Designing an antibody Fv against a leech ETS domain

The target is an ETS domain-containing protein from the leech Helobdella robusta, a member of a family of DNA-binding transcription factors.

Target sequence: GCSGQIQLWQFLLELLSDAGNSNFISWEGDGGEFKLVDPDEVARKWGEKKSKPNMNYDKLSRALRYYYDKNIMAKVQGKRYAYKFDFVGLAQALQPPSTNG

The site is a largely hydrophobic surface built from helices, with strands and loops alongside. The binder is an antibody Fv.

Starting design: VH: EVQLVQSGAEVKKPGESLKISCKGSGYTFTKNWLGWVRQMPGKGLEWMGVIDISRLFTRYSPSFQGQVTISADKSISTAYLQWSSLKASDTAMYYCARQGLIGKPGGLGLVMDVWGKGTTVTVSS VL: QSVLTQPPSASGTPGQRVTISCSGSSSKISKLAVYWYQQLPGTAPKLFIYRNDERASGVPDRFSGSKSGTSASLAISGLRSEDEADYYCAAFELLRFRWVFGTGTKVTVL

A model of the two together, with the target as the first chain:
Amino acid sequence: GCSGQIQLWQFLLELLSDAGNSNFISWEGDGGEFKLVDPDEVARKWGEKKSKPNMNYDKLSRALRYYYDKNIMAKVQGKRYAYKFDFVGLAQALQPPSTNG
Amino acid sequence: EVQLVQSGAEVKKPGESLKISCKGSGYTFTKNWLGWVRQMPGKGLEWMGVIDISRLFTRYSPSFQGQVTISADKSISTAYLQWSSLKASDTAMYYCARQGLIGKPGGLGLVMDVWGKGTTVTVSS
Amino acid sequence: QSVLTQPPSASGTPGQRVTISCSGSSSKISKLAVYWYQQLPGTAPKLFIYRNDERASGVPDRFSGSKSGTSASLAISGLRSEDEADYYCAAFELLRFRWVFGTGTKVTVL
């Protein structure tokens, strides 16, 4: 894991855990799908968290593509700004280092 | 009908090994996760861990990491809980539960919606 | 470890309303969906309430769940003798990828 630095996927989960954020990010359906209802606002909040004032959705979305290779999430085909967490990949990313992991 | 059928009661001595089973029927076994819950005599429920049946990926509660092994055999729709060396403190009821994914703000998780009837394990000298 | 704390017991006479609280000590329960399980004597737990306030299939409407701030509640209105059981709240801690059960409440019908 990060040495005290929050990762983007953790930040998104933190936002999604608070229903008060539904104006700009929300879960959709059952199964880990979510939508960036206001992608620019999500990017702005991420920029605030990382002290990166020039953060925008284009940069955020490129960072999200990294997670496809890690099996943490995937882009939902045919839906704008929609993504889906992969729970096995997420569980693996949350697993502490082990002697025989 | 969705059912989880657990293996029968066990009476064991400290130091012995044990593998108990949980067989699922009436649903697609490989599309669900399966969890194990311990209940010590007169005590509450303790989640032990879970296995994703399709990928055979396991995650343990920290209290049980290294203490038990969770596994499954997809070909017979069966999950297992296993000890290499039992202790008296392992005396308990052990439930398996189907865990399905539910997503909502603050509620994303693996819901334990169908439970087996339990397997009583007694470990005594 | 995170703990969900419940009163150890609650009681009422038939027809009364009984309320069971569930509160967290180390996680913000306000950001967690709370589930409730009924365990009748000698039986496996059964899911009664999921996602704070949604009744599972077949659960009578006299059972209701709610959540406010750092506390969740299960209410049983019109208490019946068959409601005598242990009740557990539970929550899934996503960032720790684990379930946590409450300490349990024995409901007695007098």

Binder residues carry HC or LC, for heavy or light chain, and are numbered sequentially along each chain; unprefixed residues belong to the target. The Fv starts out over the helix bearing F87, V88 and A91, reaching to L13 on another helix and to W27 and the loop after it. All structures and binding effects here come from computation, and only experiments could confirm them.

The first design makes HC L101E and HC G103L in CDR-H3, where the leucine rests on G31 and F87 and the glycine grazes G29 to G31. Compared with the running best, here the starting design, it shows about the same predicted affinity and is set aside. The glutamate keeps only F87, while the new leucine meets G31, G32 and F87, so a loss and a gain may cancel.

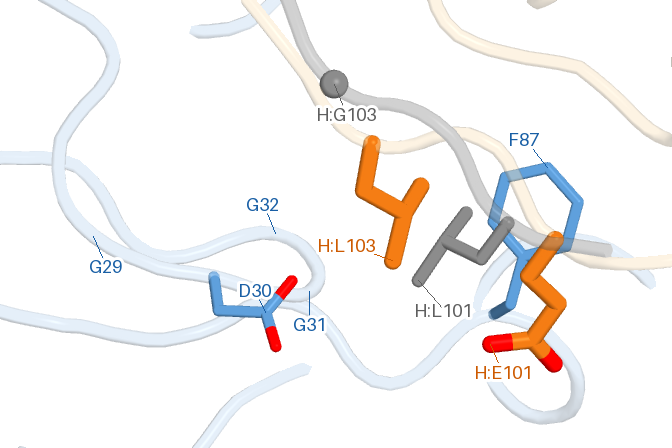
HC G103L and HC L101E near G29 to G32 and F87, with old side chains gray, new ones orange and target residues blue. The close-ups each come from a single predicted structure, whose polar contacts are dashed; the discussion ignores those that don't recur across predictions.

Next come HC W33D, HC R55I, HC F57S and LC L94Y. The three heavy-chain residues surround V88, the tryptophan also touching F87 and the arginine forming a salt bridge with D86, while the leucine lies against L13. These edits greatly weaken predicted binding, and no reliable pose emerges. Removing two rings and a charge pair is a plausible cause, though no edit can be singled out.

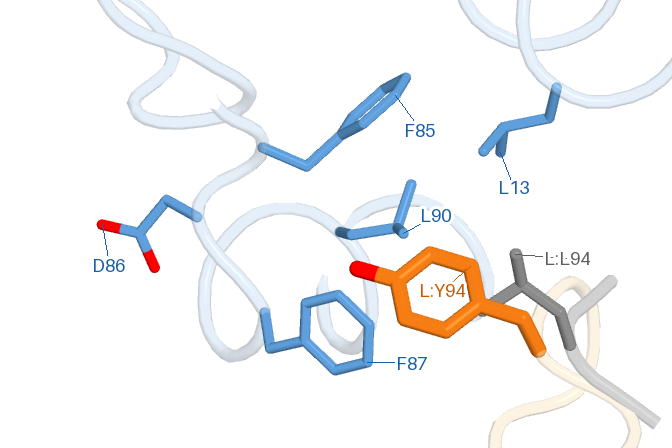
LC L94Y, laid onto the earlier pose, near L13, F87 and L90.

Another design combines HC D52S, HC L108I, LC R51Y and LC F97D. The aspartate touches V88, the leucine sits on W27 and F87, the arginine brushes D30, and the phenylalanine covers F87, A91 and L94. Against the running best, it ranks far lower for predicted binding. Its placement is uncertain, but I suspect a carboxylate is costly on the hydrophobic patch the ring covers.

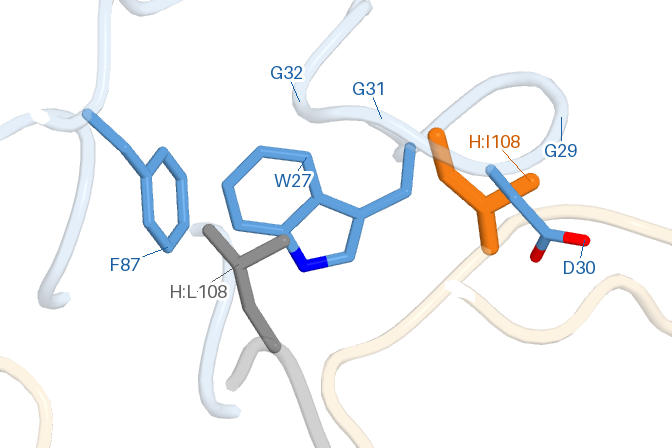
HC L108I, laid onto the earlier pose, near W27 and F87.

HC F57I, HC K104W, LC L94F and LC F97W replace, respectively, a ring on V88, A91 and Q92, a lysine grazing W27, the leucine on L13, and the ring over F87, A91 and L94. If they are applied, binding is expected to drop sharply. The Fv finds no convincing position. All the replacements are hydrophobic, which suggests that shape matters too.

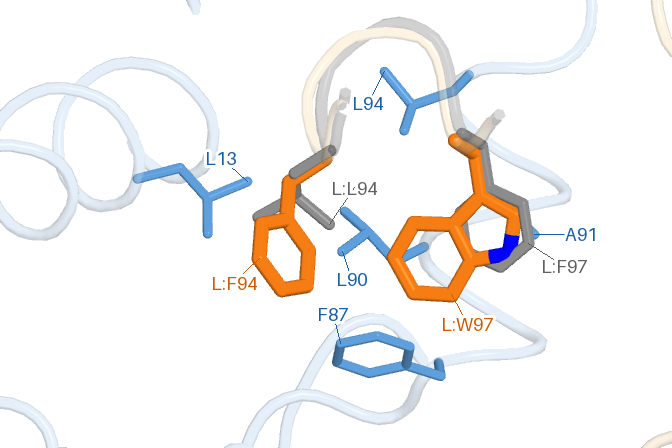
LC L94F and LC F97W, laid onto the earlier pose, near target L13, F87, A91 and L94.

HC W33M and HC F57S alter both rings on V88, together with HC L101Q at the G31 and F87 contact and LC R51Q beside D30. When these enter the running best, predicted binding is weakened. There is no dependable pose to read, but lost aromatic cover on the helix may contribute.

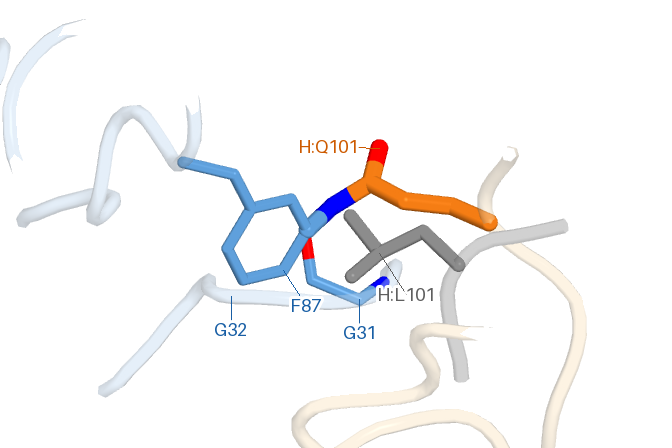
HC L101Q near G31, G32 and F87.

HC G109S alone changes a CDR-H3 glycine that has no lasting target contact. This binder shows a large loss of predicted affinity and cannot be placed reliably. Contacts do not explain it; perhaps the loop needs glycine's backbone freedom, or has no room for a side chain.

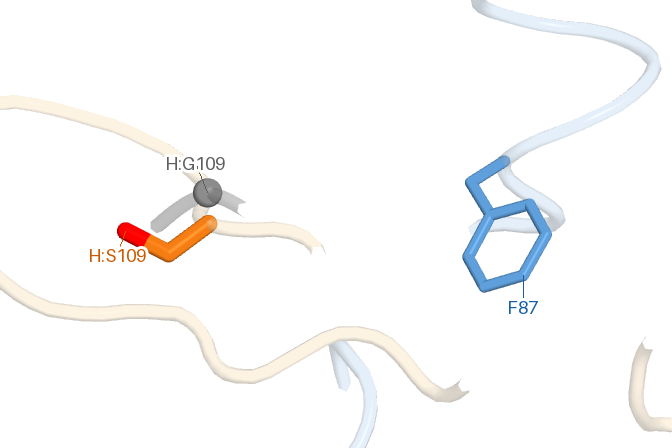
HC G109S near F87.

The next design takes HC F57Y on V88, A91 and Q92, HC G103S beside G29 to G31, LC L95Y on L13, and LC W99N, where there is no steady contact. The edits improve predicted binding, and all four are carried forward. HC Y57 keeps the old packing, while HC S103 meets W27 and hydrogen bonds to the backbone of G31 and G32. LC Y95 makes only glancing contacts and LC N99 no steady ones. A small hydroxyl suits exposed loop backbone, so the serine may contribute, though it is not isolated.

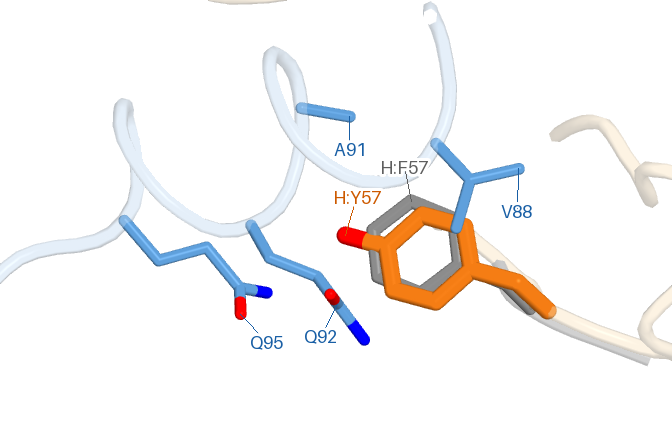
HC F57Y near V88, A91, Q92 and Q95.

On this background come HC W33L, HC R55E, HC G109R and LC L94I, changing the ring on F87 and V88, the D86 salt bridge, the noncontacting glycine and the leucine on L13. The variant ranks far below the running best for predicted binding, with no trustworthy pose. Glutamate may repel D86, and losing the glycine could be enough by itself.

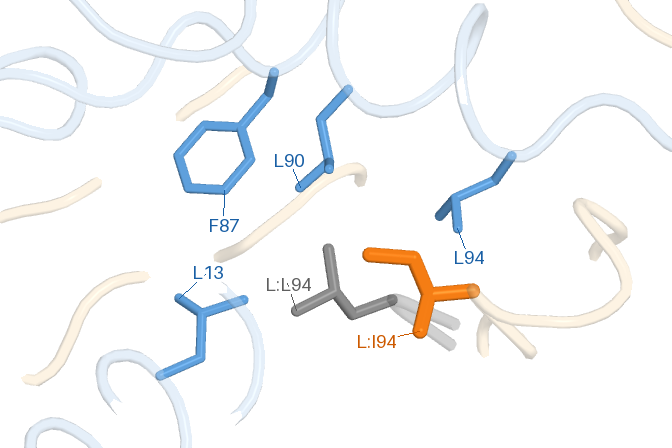
LC L94I near target L13, F87, L90 and L94.

LC L94E changes only the leucine against L13. If it is applied, binding is expected to fall steeply. No clear pose results; probably a charge is poorly tolerated among these nonpolar target side chains.

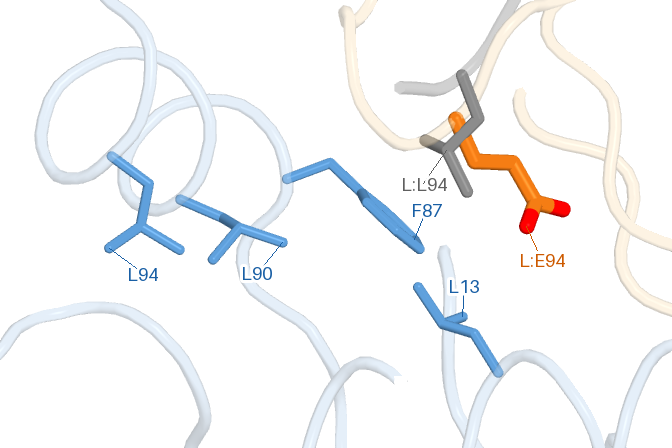
LC L94E near target L13, F87, L90 and L94.

HC K104G removes a lysine that just brushes W27 and D30. When it is introduced, predicted binding is improved, making this the running best. The glycine backbone hydrogen bonds to W27, HC S103 gains bonds to the D30 backbone, and HC G106 pairs with the S17 backbone, although HC L101 leaves G31. Dropping the side chain seems to let CDR-H3 settle closer.

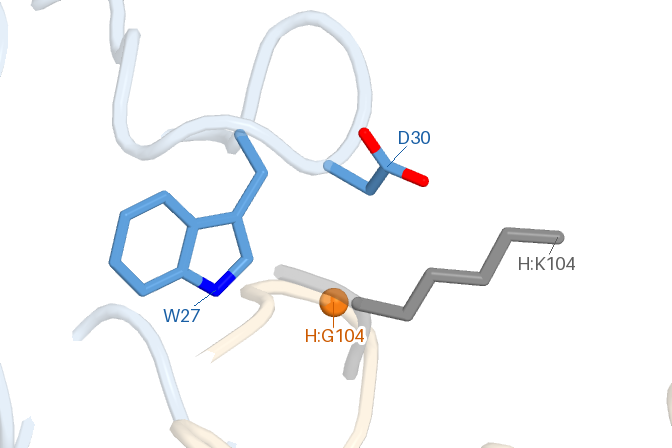
HC K104G near W27 and D30.

HC S103E replaces the serine that now lies against W27 and D30 and bonds to the backbone of D30 and G32. Relative to the running best, this binder shows a loss of predicted affinity. Glutamate bonds to the G31 and G32 backbone but gives up D30, and HC L108 comes off W27. A longer, acidic side chain may sit poorly beside D30.

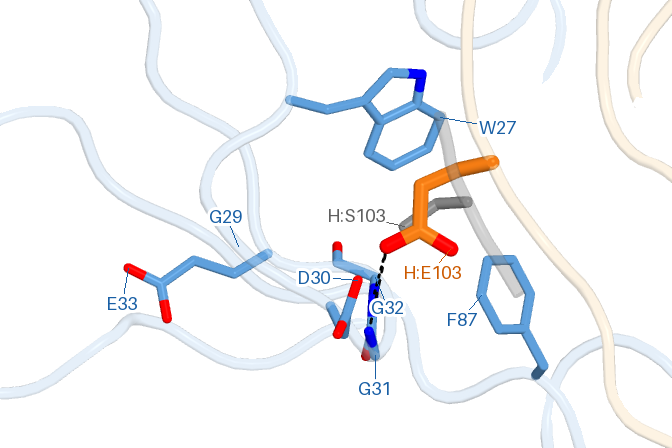
HC S103E near W27 and G29 to E33.

HC S103H puts a ring at that same contact with W27, D30 and G32. It greatly weakens predicted binding. Histidine keeps most local contacts, but the backbone pairings with D30 and S17 go, and LC L94 leaves target L94. Bulk may displace the close-fitting loop, although leucine was tolerated here in the first design, with different neighbors.

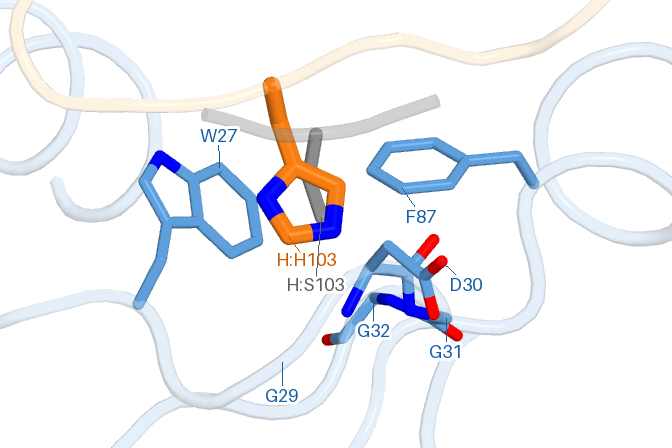
HC S103H near W27 and G29 to G32.

Then come HC T58N, HC G106S, HC G107D and LC L94E. The threonine grazes Q95, the glycines respectively bond to and brush S17, and the leucine touches target L13 and L94. The variant ranks far lower for predicted binding and has no settled pose. LC L94E was damaging alone, so we learn little about the others.

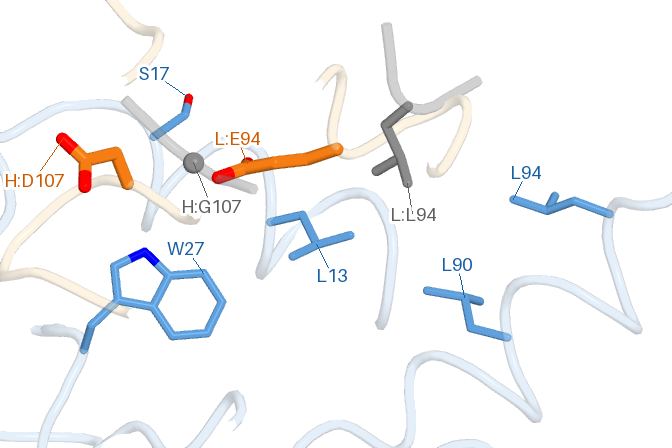
LC L94E and HC G107D near target L13, S17, W27 and L94.

LC Y95F and LC F97L alter a tyrosine on W9 and Q10 and a phenylalanine on A91. If both are applied, binding is expected to go down a long way. The new side chains keep those contacts, but HC R59 loses its bond to the A91 backbone, HC G106 its bond to S17, and HC L108 its contact with L13. These modest-looking edits may shift how the whole Fv sits.

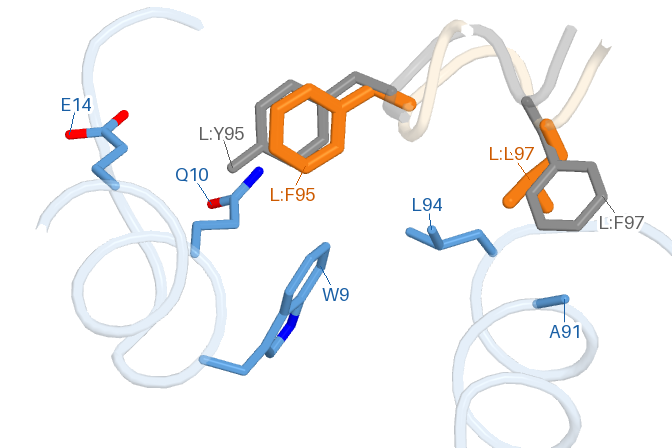
LC Y95F and LC F97L near target W9, Q10, A91 and L94.

HC L101I reshapes a leucine on F87, and HC M112P replaces a methionine without steady target contact. When they are introduced, predicted binding is improved, and both are kept. HC I101 touches F87 and G31 and pairs with the G31 backbone. HC L110 and LC F92 close on F87, and HC L108 reaches F85, although bonds to the D30 and S17 backbones are lost. The branched isoleucine and the proline, itself off the interface, may together stiffen the loop in a better-packing shape.

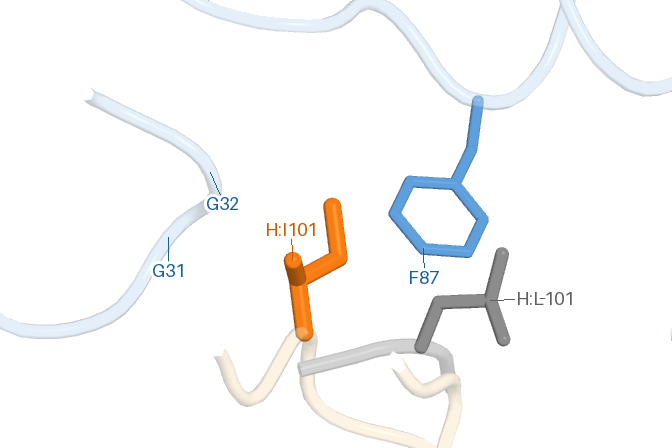
HC L101I near G31, G32 and F87.

HC G104D, HC L110W, LC R51S and LC Y95G change the glycine bonded to W27, a leucine on F87, an arginine now salt-bridged to D30, and the tyrosine on W9, Q10 and L94. Compared with the running best, this binder shows a large loss of predicted affinity. The tryptophan still meets F87, but the W27 bond, the salt bridge and nearly all the tyrosine's packing vanish. Those losses probably add up.

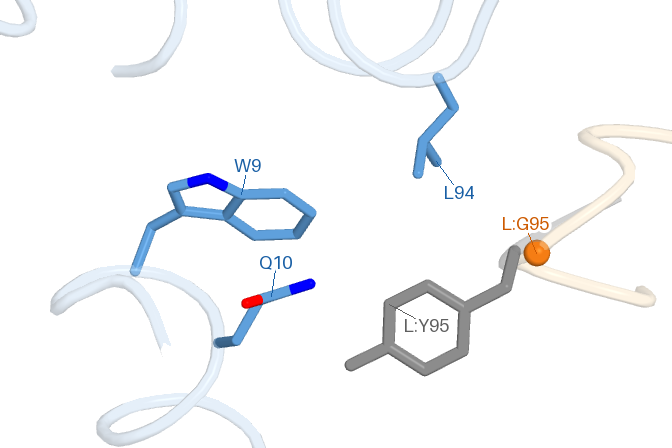
LC Y95G near target W9, Q10 and L94.

HC G100R changes a glycine with no steady contact, and LC F92W enlarges a ring on F87. They have essentially no effect on predicted binding, so the running best stands. The arginine finds no stable target partner and the tryptophan only grazes F87. New contacts from LC L94 to F87 and from HC S103 to the D30 backbone may compensate.

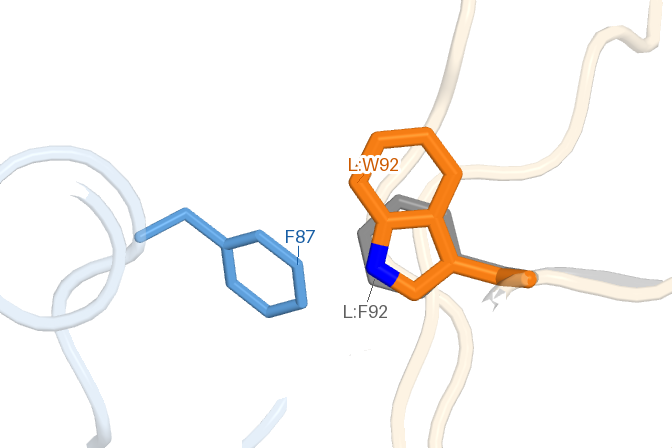
LC F92W near F87.

The best design overall carries HC F57Y, HC L101I, HC G103S, HC K104G, HC M112P, LC L95Y and LC W99N. It ranks far above the start for predicted binding, and its interface is modelled with confidence.

Final design: VH: EVQLVQSGAEVKKPGESLKISCKGSGYTFTKNWLGWVRQMPGKGLEWMGVIDISRLYTRYSPSFQGQVTISADKSISTAYLQWSSLKASDTAMYYCARQGIISGPGGLGLVPDVWGKGTTVTVSS VL: QSVLTQPPSASGTPGQRVTISCSGSSSKISKLAVYWYQQLPGTAPKLFIYRNDERASGVPDRFSGSKSGTSASLAISGLRSEDEADYYCAAFELYRFRNVFGTGTKVTVL

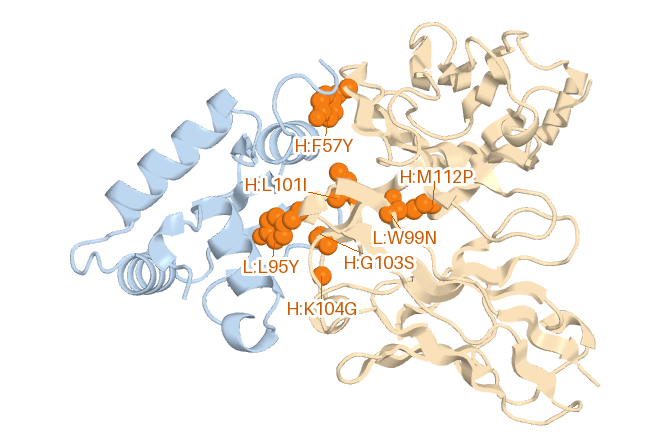
The final complex, with the target pale blue, the binder pale orange and side chains that differ from the start as orange spheres.

The predictions favor close-fitting hydrophobic cover on the target helix: HC W33, HC I101, HC L108, HC L110, LC F92 and LC F97 around F87, and HC Y57 along V88, A91 and Q92. At the edges they favor arginines at HC 55 and LC 51 facing D86 and D30, HC R59 bonded to the A91 backbone, and tyrosine at LC 95 on W9 and Q10. Against W27 and the following loop, they prefer small residues that permit backbone hydrogen bonds, serine at HC 103 and glycine at HC 104. They argue against glutamate at LC 94, glutamate or histidine at HC 103, and even a small side chain at HC 109. Replacing HC W33 or LC F97, or removing the ring at HC 57, also looks unfavorable, though that evidence comes only from combined edits.